# Mutations in a minibinder designed against pyroglutamyl-peptidase I

Target, pyroglutamyl-peptidase I from Euphyllophyta: MNKSSGISLLLGGAGPHRLAPQCEIHVGVNSGSSKFALERRAVNEATFLCPDQLGWQPQQIPVVLEDGGISRSRQTSLSTEAILKFLKKKGFDVVISDDAGRFVCNYVYYHSLRFAEQKGHKSLFVHVPLFSTIDEDTQMQFVATLFEAVASTC

Starting binder, 94 residues: ERYVVLIPDIRPNADGRREAIFGVLVLRLENGRIERLDRYTVTLAEVAADEEEAEALVASGGARGDVSLDADHVRIRAYDPATGRIDRYVFRRR

Predicted structure:
């Protein structure tokens, strides 16, 4: 099931003469935030604030049952510190976060990190504020710069 | 390499419910440099009861999926292969 996704970035990483492993960048909204956040990790717990579109609302259950307990975490292999430095140098208000929550964003990120580990790919999730908090033009500039930052630190 | 990136947003609609909005950014990465090729905004005509439901809907649509573009439409097929859930969205370009 290798299809292009709207949030895929293919980056080099194997060596000077080899195809790069795929790097996936996920962008999710956090309506309560005023800053961009680079999410360092996801946790193996699903505790949904409301039902999803299929009515599923787990409470304190593993995202991946065979992947250990709900306290297990998976971290991005990208250097969030290097990416942060690049973005701050460009003038963006960005932080590193260790808590992507236990809702749909964390659920997606945990699966993406597990898949990336299994395939030798990389994955990063970034939370962005509402457009009413940081306007769309600025967010588009941030995302373009983020792709550049990821490309330059791999 | 050409990438289509979705930047999610949420806003109230006229009915007091929530709409999902995507900034769509088309990029090219070449030799470690990014060139912005195109940008536009699409509205996902979904109705959510509150902010948490809207955030879940947006996260589902942006998680992992296929994006195709034609002259008039952006088609997004988002799915989670671990659970088999699939959402389909069609937006008018521009």
């Amino acid at each position: 099931m290798n299809k292009s996704s709207g949030i895929s970035l293919l980056l080099g990483g194997a060596g000077p003469h080899r195809l790069a492993p795929q790097c996936e960048i996920h962008v999710g909204v956090n309506s309560g935030s005023s800053k961009f956040a680079l999410e360092r990790r996801a946790v193996n717990e699903a505790t949904f604030l409301c039902p999803d579109q299929l009515g599923w609302q787990p409470q304190q259950i593993p995202v991946v049952l065979e992947d250990g307990g709900i306290s297990r975490s998976r971290q991005t292999s990208l250097s969030t510190e290097a990416i942060l430095k690049f973005l701050k140098k460009k003038g963006f208000d960005v932080v590193i976060s260790d808590d992507a929550g236990r809702f749909v964003c964390n659920y997606v990120y945990y699966h993406s990190l597990r898949f990336a580990e299994q395939k030798g790919h990389k994955s990063l999730f970034v939370h962005v504020p509402l457009f009413s908090t940081i306007d769309e033009d600025t967010q588009m500039q941030f995302v373009a710069t983020l792709f550049e930052a990821v490309a330059s630190t791999c | 390499e050409r990438y289509v990136v979705l930047i999610p947003d949420i806003r109230p609609n006229a009915d007091g419910r929530r709409e999902a909005i995507f900034g769509v950014l088309v990029l090219r990465l070449e030799n470690g440099r990014i060139e912005r090729l195109d940008r536009y905004t699409v509205t996902l005509a979904e109705v959510a009861a509150d902010e948490e439901e809207a955030e879940a809907l947006v996260a589902s649509g942006g998680a992992r999926g296929d994006v195709s573009l034609d002259a008039d439409h952006v088609r997004i097929r988002a799915y989670d292969p671990a659970t088999g859930r699939i959402d389909r969205y069609v937006f008018r370009r521009r």

The site includes a target helix running through Met140, Val143, Ala144 and Phe147, which faces the binder's first three strands. The binder's first strand also reaches target Val27 to Val29 and Phe131, while its helix lies against target Ser31, Phe103 and Val104.

All structures and outcomes here come from prediction, and none from experiment. Each design mutates the parent sequence, meaning the best binder up to that point, and is compared with it.

## Design 1: alanine 59 to glutamine

This mutation is neither favored nor disfavored by the calculation. In the binder's helix, Ala59 rests against target Val104. Glutamine keeps that contact, reaches Cys105 and hydrogen-bonds to the backbone of target Val29 and Cys105. The cost of stripping water from its amide may offset these bonds. The parent sequence stays.

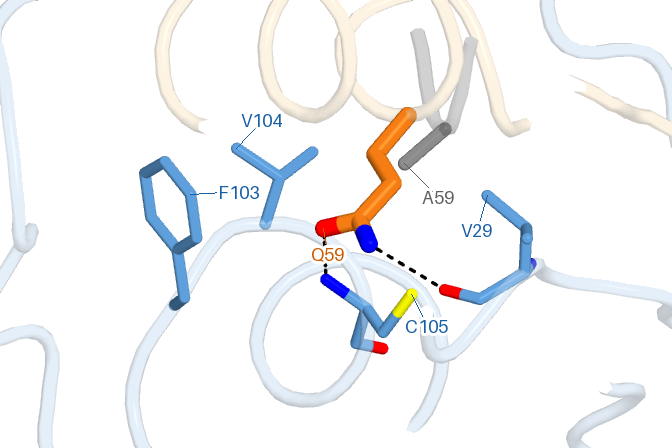
Alanine 59 to glutamine near target Val29, Val104 and Cys105, with the old side chain gray, the new one orange and target residues blue. Dashes in these pictures mark polar contacts in a single prediction; the text goes by what most predictions agree on, which may be fewer bonds.

## Design 2: arginine 36 to isoleucine

Isoleucine is predicted to stabilize the complex and enters the parent sequence. Both side chains lie against target Ala144 from the third strand, and the binder settles differently. A compact hydrocarbon plausibly suits alanine's methyl group better than a flexible, charged arginine does.

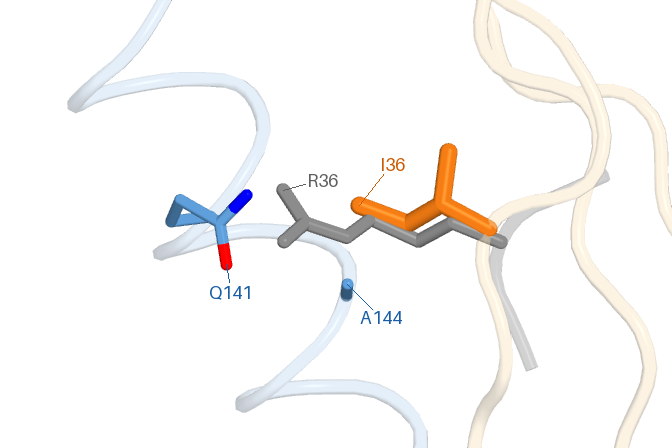
Arginine 36 to isoleucine beside target Gln141 and Ala144.

## Design 3: isoleucine 34 to threonine, glutamate 53 to arginine, aspartate 66 to glutamate, alanine 82 to tyrosine

The combination is level with the parent sequence by the score and is dropped. In the third strand, Thr34 gives up target Phe147 but hydrogen-bonds to Glu148 and the Ala144 backbone. Binder Tyr82, in a loop, newly meets target Phe48, Asp52, Trp56 and Tyr107, while Arg53 and Glu66 find no lasting partner. The binder shifts, and its Glu55 loses a bond to the target Ser31 backbone. Gains and losses may cancel.

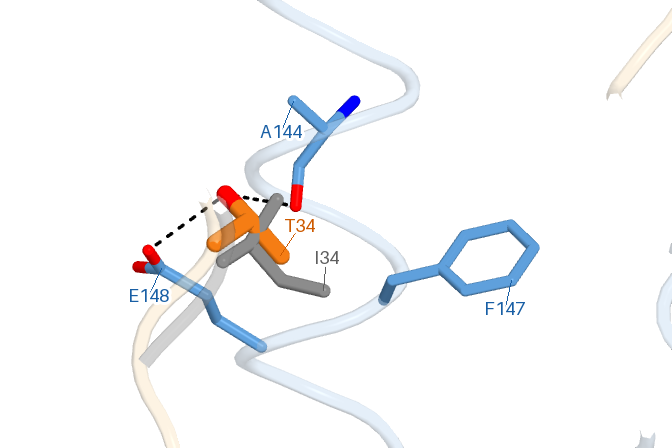
Isoleucine 34 to threonine with target Ala144, Phe147 and Glu148.

## Design 4: serine 60 to valine

No change in stability is predicted, so serine stays. From the binder's helix, Ser60 only grazes target Val104, and valine holds no contact. As the binder moves, its Ile10 gains target Leu130 and its Glu51 leaves target Ser31, apparently an even trade.

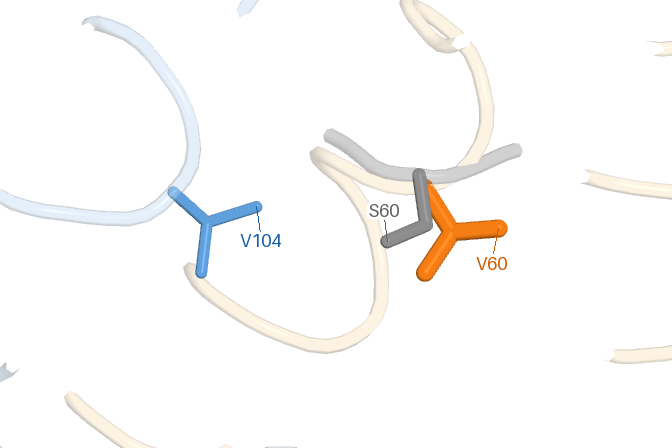
Serine 60 to valine near target Val104.

## Design 5: arginine 64 to glutamine

The calculation is indifferent to this mutation, which is not kept. At the end of the binder's helix, Arg64 forms a salt bridge with target Glu24 in the starting model, but in the parent sequence it only brushes target Leu10 and His26. Glutamine is similarly marginal, near His26 and Val108, suggesting that the charge is dispensable.

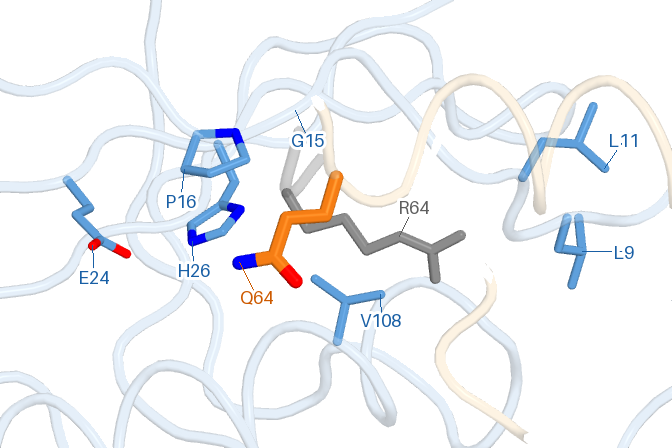
Arginine 64 to glutamine near target Glu24, His26 and Val108.

## Design 6: alanine 59 to glutamine

With Ile36 present, glutamine again ties by the score and is set aside. It now lies against target Phe103 and Val104, without its earlier backbone bonds. The binder moves, and its Glu51 and Glu55 lose target Ser31, possibly offsetting the added contact.

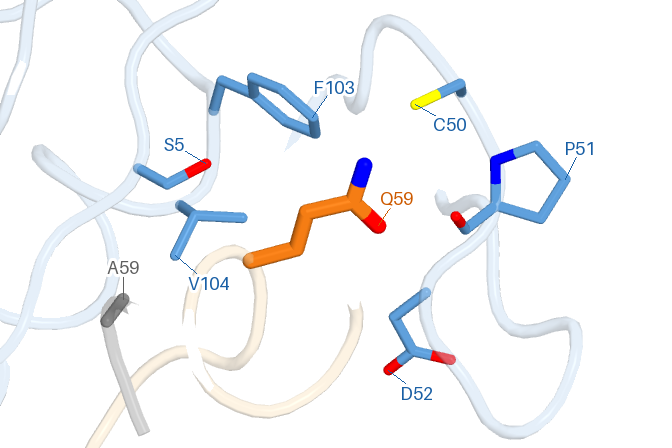
Alanine 59 to glutamine near target Phe103 and Val104, with the old binder laid onto the new pose.

## Design 7: valine 24 to isoleucine

Predicted stability is essentially unchanged, and valine remains. Either residue in the second strand only skims target Met140. Although the binder shifts, the extra carbon seems to have little to engage.

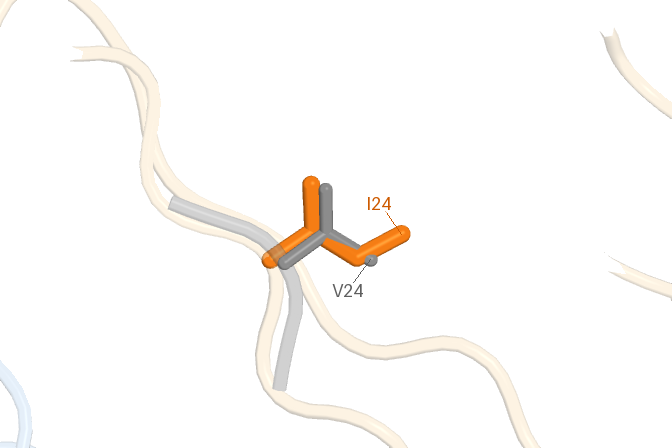
Valine 24 to isoleucine, with no target residue close enough to draw.

## Design 8: valine 5 to tyrosine, glutamate 55 to aspartate

This pair is strongly disfavored by the calculation and is rejected; the binder can no longer be placed reliably. In the parent sequence, first-strand Val5 fits against target Val143 and Phe147, and helical Glu55 hydrogen-bonds to target Ser31. Tyrosine may be too bulky, or aspartate too short. Crowding seems likelier, since Design 6 loses the Ser31 bonds without a net penalty, but neither mutation is tested alone.

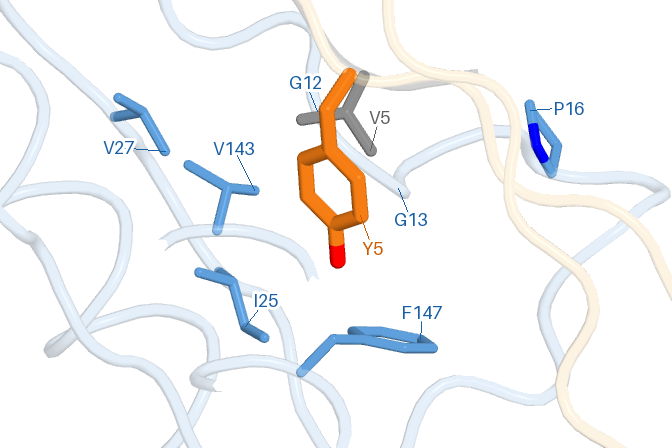
Valine 5 to tyrosine near target Val27, Val143 and Phe147.

## Design 9: leucine 25 to aspartate

Aspartate is predicted to destabilize the complex severely, leaving no trustworthy arrangement of the chains, and is discarded. From the second strand, Leu25 covers target Met140, Val143 and Ala144. These nonpolar side chains offer a carboxylate no partner, so burying the charge is probably very costly.

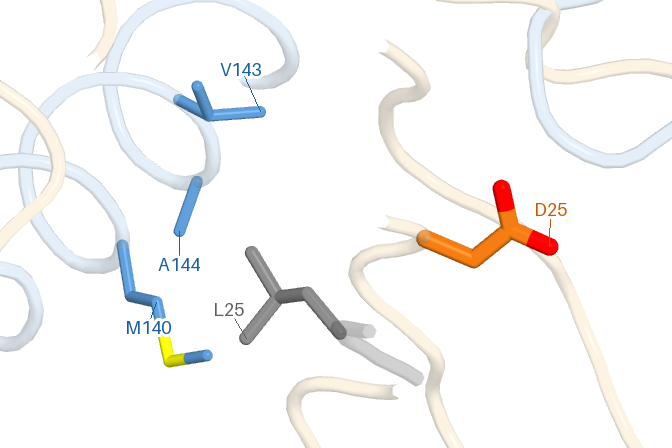
Leucine 25 to aspartate beside target Met140, Val143 and Ala144, with the variant laid onto the earlier design's pose.

## Design 10: glutamate 51 to histidine

The score rates this design about equal to the parent sequence, which stands. In the binder's helix, Glu51 hydrogen-bonds to target Ser31, whereas histidine makes no stable contact. The shifted binder also loses its Glu55 bonds to Ser31 and its Leu57 contact with target Gln53, while its Leu6 gains target Leu9. The polar contacts at Ser31 appear replaceable.

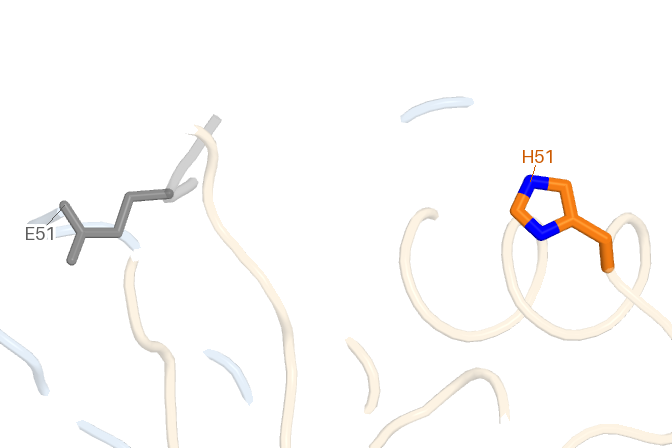
Glutamate 51 to histidine, with the old binder laid onto the new pose and no target residue close enough to draw.

## Design 11: proline 8 to methionine, alanine 59 to methionine, tyrosine 79 to arginine, isoleucine 86 to proline

Together these are far inferior by the score, yield no dependable binding mode and are dropped. In the parent sequence, first-strand Pro8 sits against target Val27, Gly28 and Val29, and Ala59 against target Val104. Methionine could overfill either space. Binder loop residues Tyr79 and Ile86 have no lasting target partner, though replacing them could disturb the fold. No single cause can be assigned.

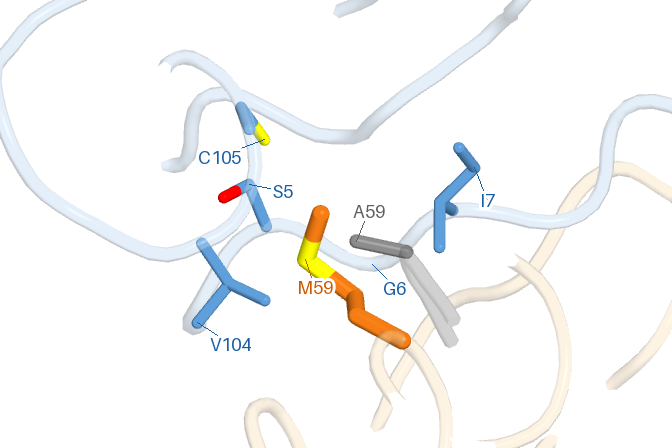
Alanine 59 to methionine near target Val104 and Cys105.

## Design 12: valine 4 to leucine, leucine 27 to lysine, glutamate 53 to methionine, aspartate 80 to asparagine

The calculation heavily disfavors this set, which has no credible modelled complex and is not retained. Binder Val4, Glu53 and Asp80 have little or no target contact beforehand, whereas second-strand Leu27 lies on target Ala144 and Phe147. A lysine charge on that hydrophobic surface is the likeliest cause, although it is not isolated.

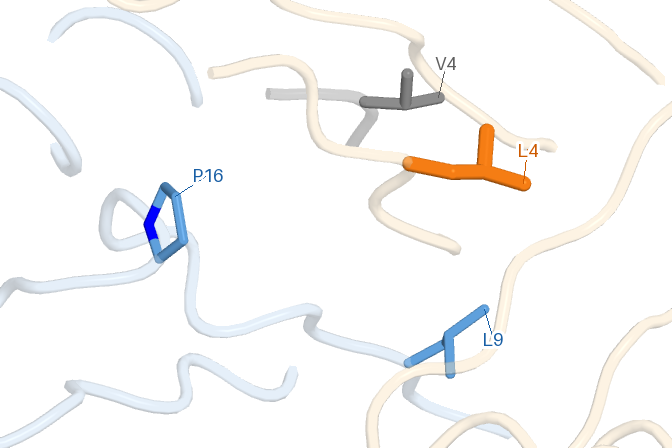
Valine 4 to leucine near target Leu9 and Pro16.

## Design 13: aspartate 9 to serine, glycine 61 to isoleucine

The pair is superior by the score, and both mutations join the parent sequence. First-strand Ser9, like aspartate, touches target Phe131 and hydrogen-bonds to its backbone. Position 61 makes no persistent contact with either residue. The binder resettles, bringing its Ile10 onto target Leu130 and its Ile21 onto target Phe131. Removing a charge beside these hydrophobic residues may help, as may replacing a flexible glycine in the helix; the effects cannot be separated.

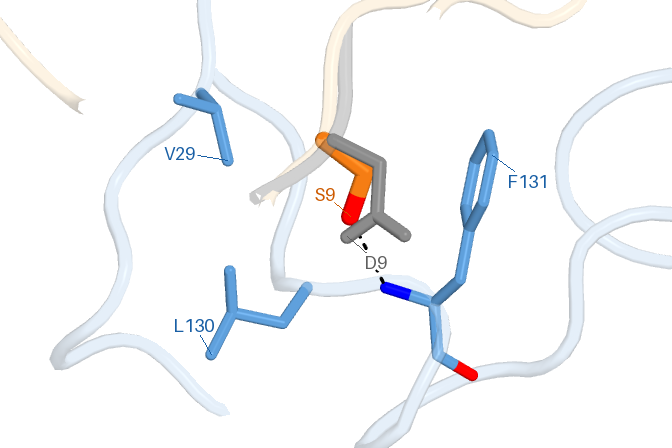
Aspartate 9 to serine with target Val29, Leu130 and Phe131.

## Design 14: serine 9 to leucine, isoleucine 34 to serine, glycine 65 to aspartate, tyrosine 79 to aspartate

A large destabilization is predicted, and the parent sequence stands. Binder Leu9 touches target Phe131 and Glu136 but lacks serine's backbone bond. Binder Ser34 trades target Phe147 for hydrogen bonds, much as threonine does without net harm in Design 3. In the binder's loops, Asp79 loses tyrosine's contact with target Leu10, which Asp65 only grazes. After a shift, binder Leu25 gains target Ala144, but binder Ile7 and Ile21 leave target Phe131, and binder Thr41 loses its bond to target Glu136. Disruption around Phe131 is a plausible explanation.

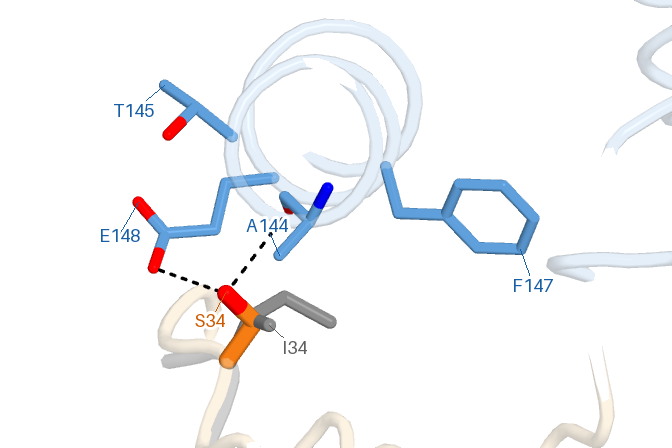
Isoleucine 34 to serine beside target Ala144, Phe147 and Glu148.

## Design 15: valine 47 to threonine, alanine 59 to glutamine, glycine 65 to alanine, arginine 88 to glutamate

This combination is favored by the calculation and becomes the parent sequence. Binder Gln59 extends beyond target Val104 to Gly28 and Cys105, while Thr47, Ala65 and Glu88 make no sustained contact. The binder repositions, its Glu53 gaining target Cys50 and its Pro81 gaining target Leu54, as contacts with target Ser31 and Val108 are lost from binder Glu51 and Ala63. Glutamine alone is neutral in Designs 1 and 6, so the gain may depend on the accompanying mutations or the changed parent sequence.

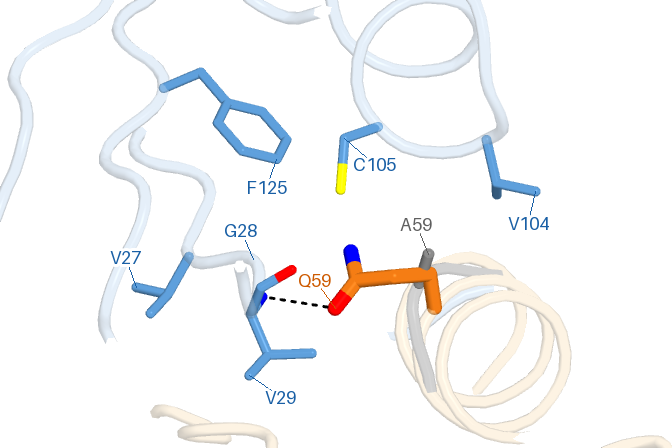
Alanine 59 to glutamine among target Gly28, Val104 and Cys105.

## Design 16: serine 60 to valine, tyrosine 89 to phenylalanine

These mutations are inferior by the score and are left out. Binder Val60 now meets target Asp52 and Gln53, and Phe89 loses tyrosine's faint contact with target Ser4. Binder Pro81 leaves target Leu54, although binder Glu51 and Glu55 gain target Ser31 and Val29. Valine may suit its new polar neighbors poorly, but it is neutral in Design 4, and the cause remains uncertain.

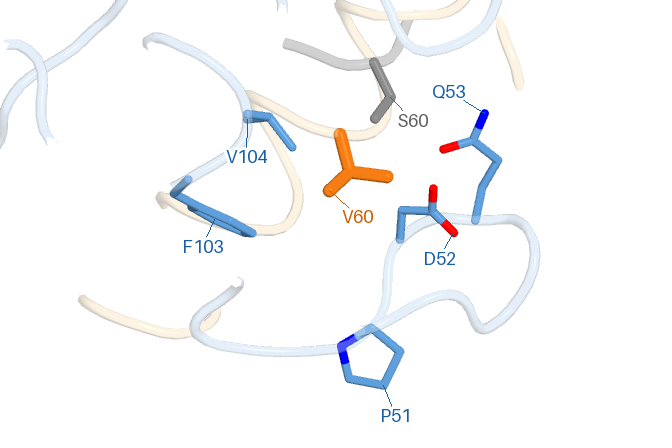
Serine 60 to valine near target Asp52, Gln53 and Val104.

## Design 17: leucine 29 to arginine

Arginine is predicted neither to stabilize nor to destabilize the complex, and leucine stays. Second-strand Leu29 rests on target Ala151, which arginine scarcely reaches. At this edge of the hydrophobic surface, a charge can probably escape into water.

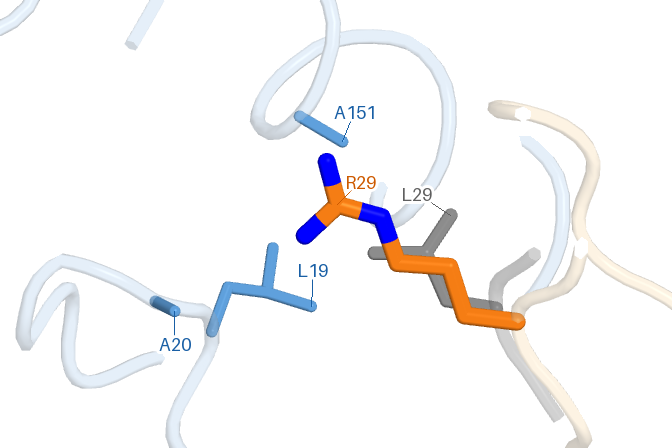
Leucine 29 to arginine near target Leu19, Ala20 and Ala151.

## Design 18: isoleucine 34 to phenylalanine, arginine 39 to asparagine, glutamate 51 to arginine, arginine 64 to tryptophan

The set is disfavored by the calculation and is not adopted. In the third strand, Phe34 keeps target Phe147 and Glu148 but loses Ala144, while Asn39 keeps target Met140 but forfeits the salt bridge to Asp137. Binder Arg51 hydrogen-bonds to target Ser31, and binder Trp64 reaches target Val108. As the binder shifts, its Gln59 exchanges target Gly28 for Val29, and its Leu29 and Pro81 lose target Ala151 and Leu54. The losses along the target helix may outweigh the peripheral gains.

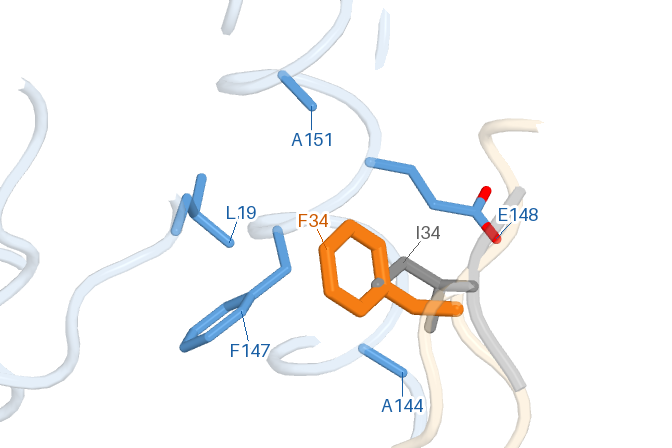
Isoleucine 34 to phenylalanine with target Ala144, Phe147 and Glu148.

## The resulting binder

Design 15 is the best overall. It is far superior to the starting binder by the score and has a confidently predicted interface. It carries Ser9, Ile36, Thr47, Gln59, Ile61, Ala65 and Glu88.

Final binder: ERYVVLIPSIRPNADGRREAIFGVLVLRLENGRIEILDRYTVTLAETAADEEEAEALVQSIGARADVSLDADHVRIRAYDPATGRIDEYVFRRR

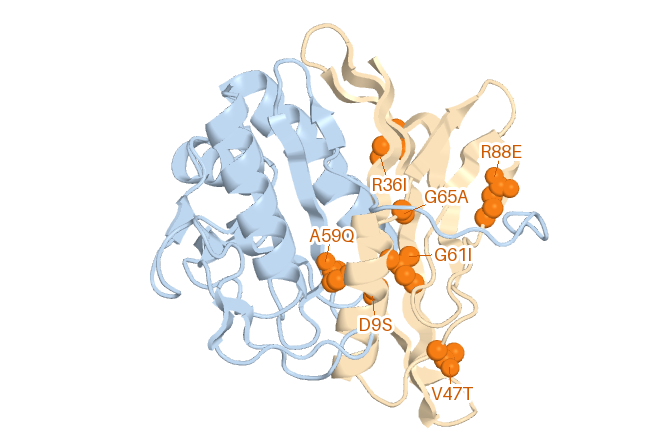
The final complex, with the target pale blue, the binder pale orange and side chains that differ from the start as orange spheres.

## What the predictions favor against this target

The predictions favor an aliphatic sheet face, formed by binder Val5, Ile7, Leu25, Leu27, Ile34 and Ile36, over target Met140, Val143, Ala144 and Phe147. Single mutations give the clearest evidence: isoleucine is preferred to arginine at 36, and aspartate at 25 is strongly disfavored. Combined mutations also caution against lysine at 27 and bulky replacements at 5 and 8.

Around target Leu130 and Phe131, the favored arrangement has hydrophobic binder Ile7, Ile10 and Ile21, with a small hydrogen-bonding residue at 9. Binder Pro8 and Gln59 cover the neighboring target Val27 to Val29 and Val104 region, though glutamine brings no gain alone.

At the rim, the best model pairs binder Arg39 with target Asp137 and binder Thr41 with target Glu136, neither tested in isolation. Binder positions 29, 51 and 64 tolerate changes in charge. Extra peripheral contacts do not reliably improve predicted binding, and the main thing to avoid is a charge within the central hydrophobic face.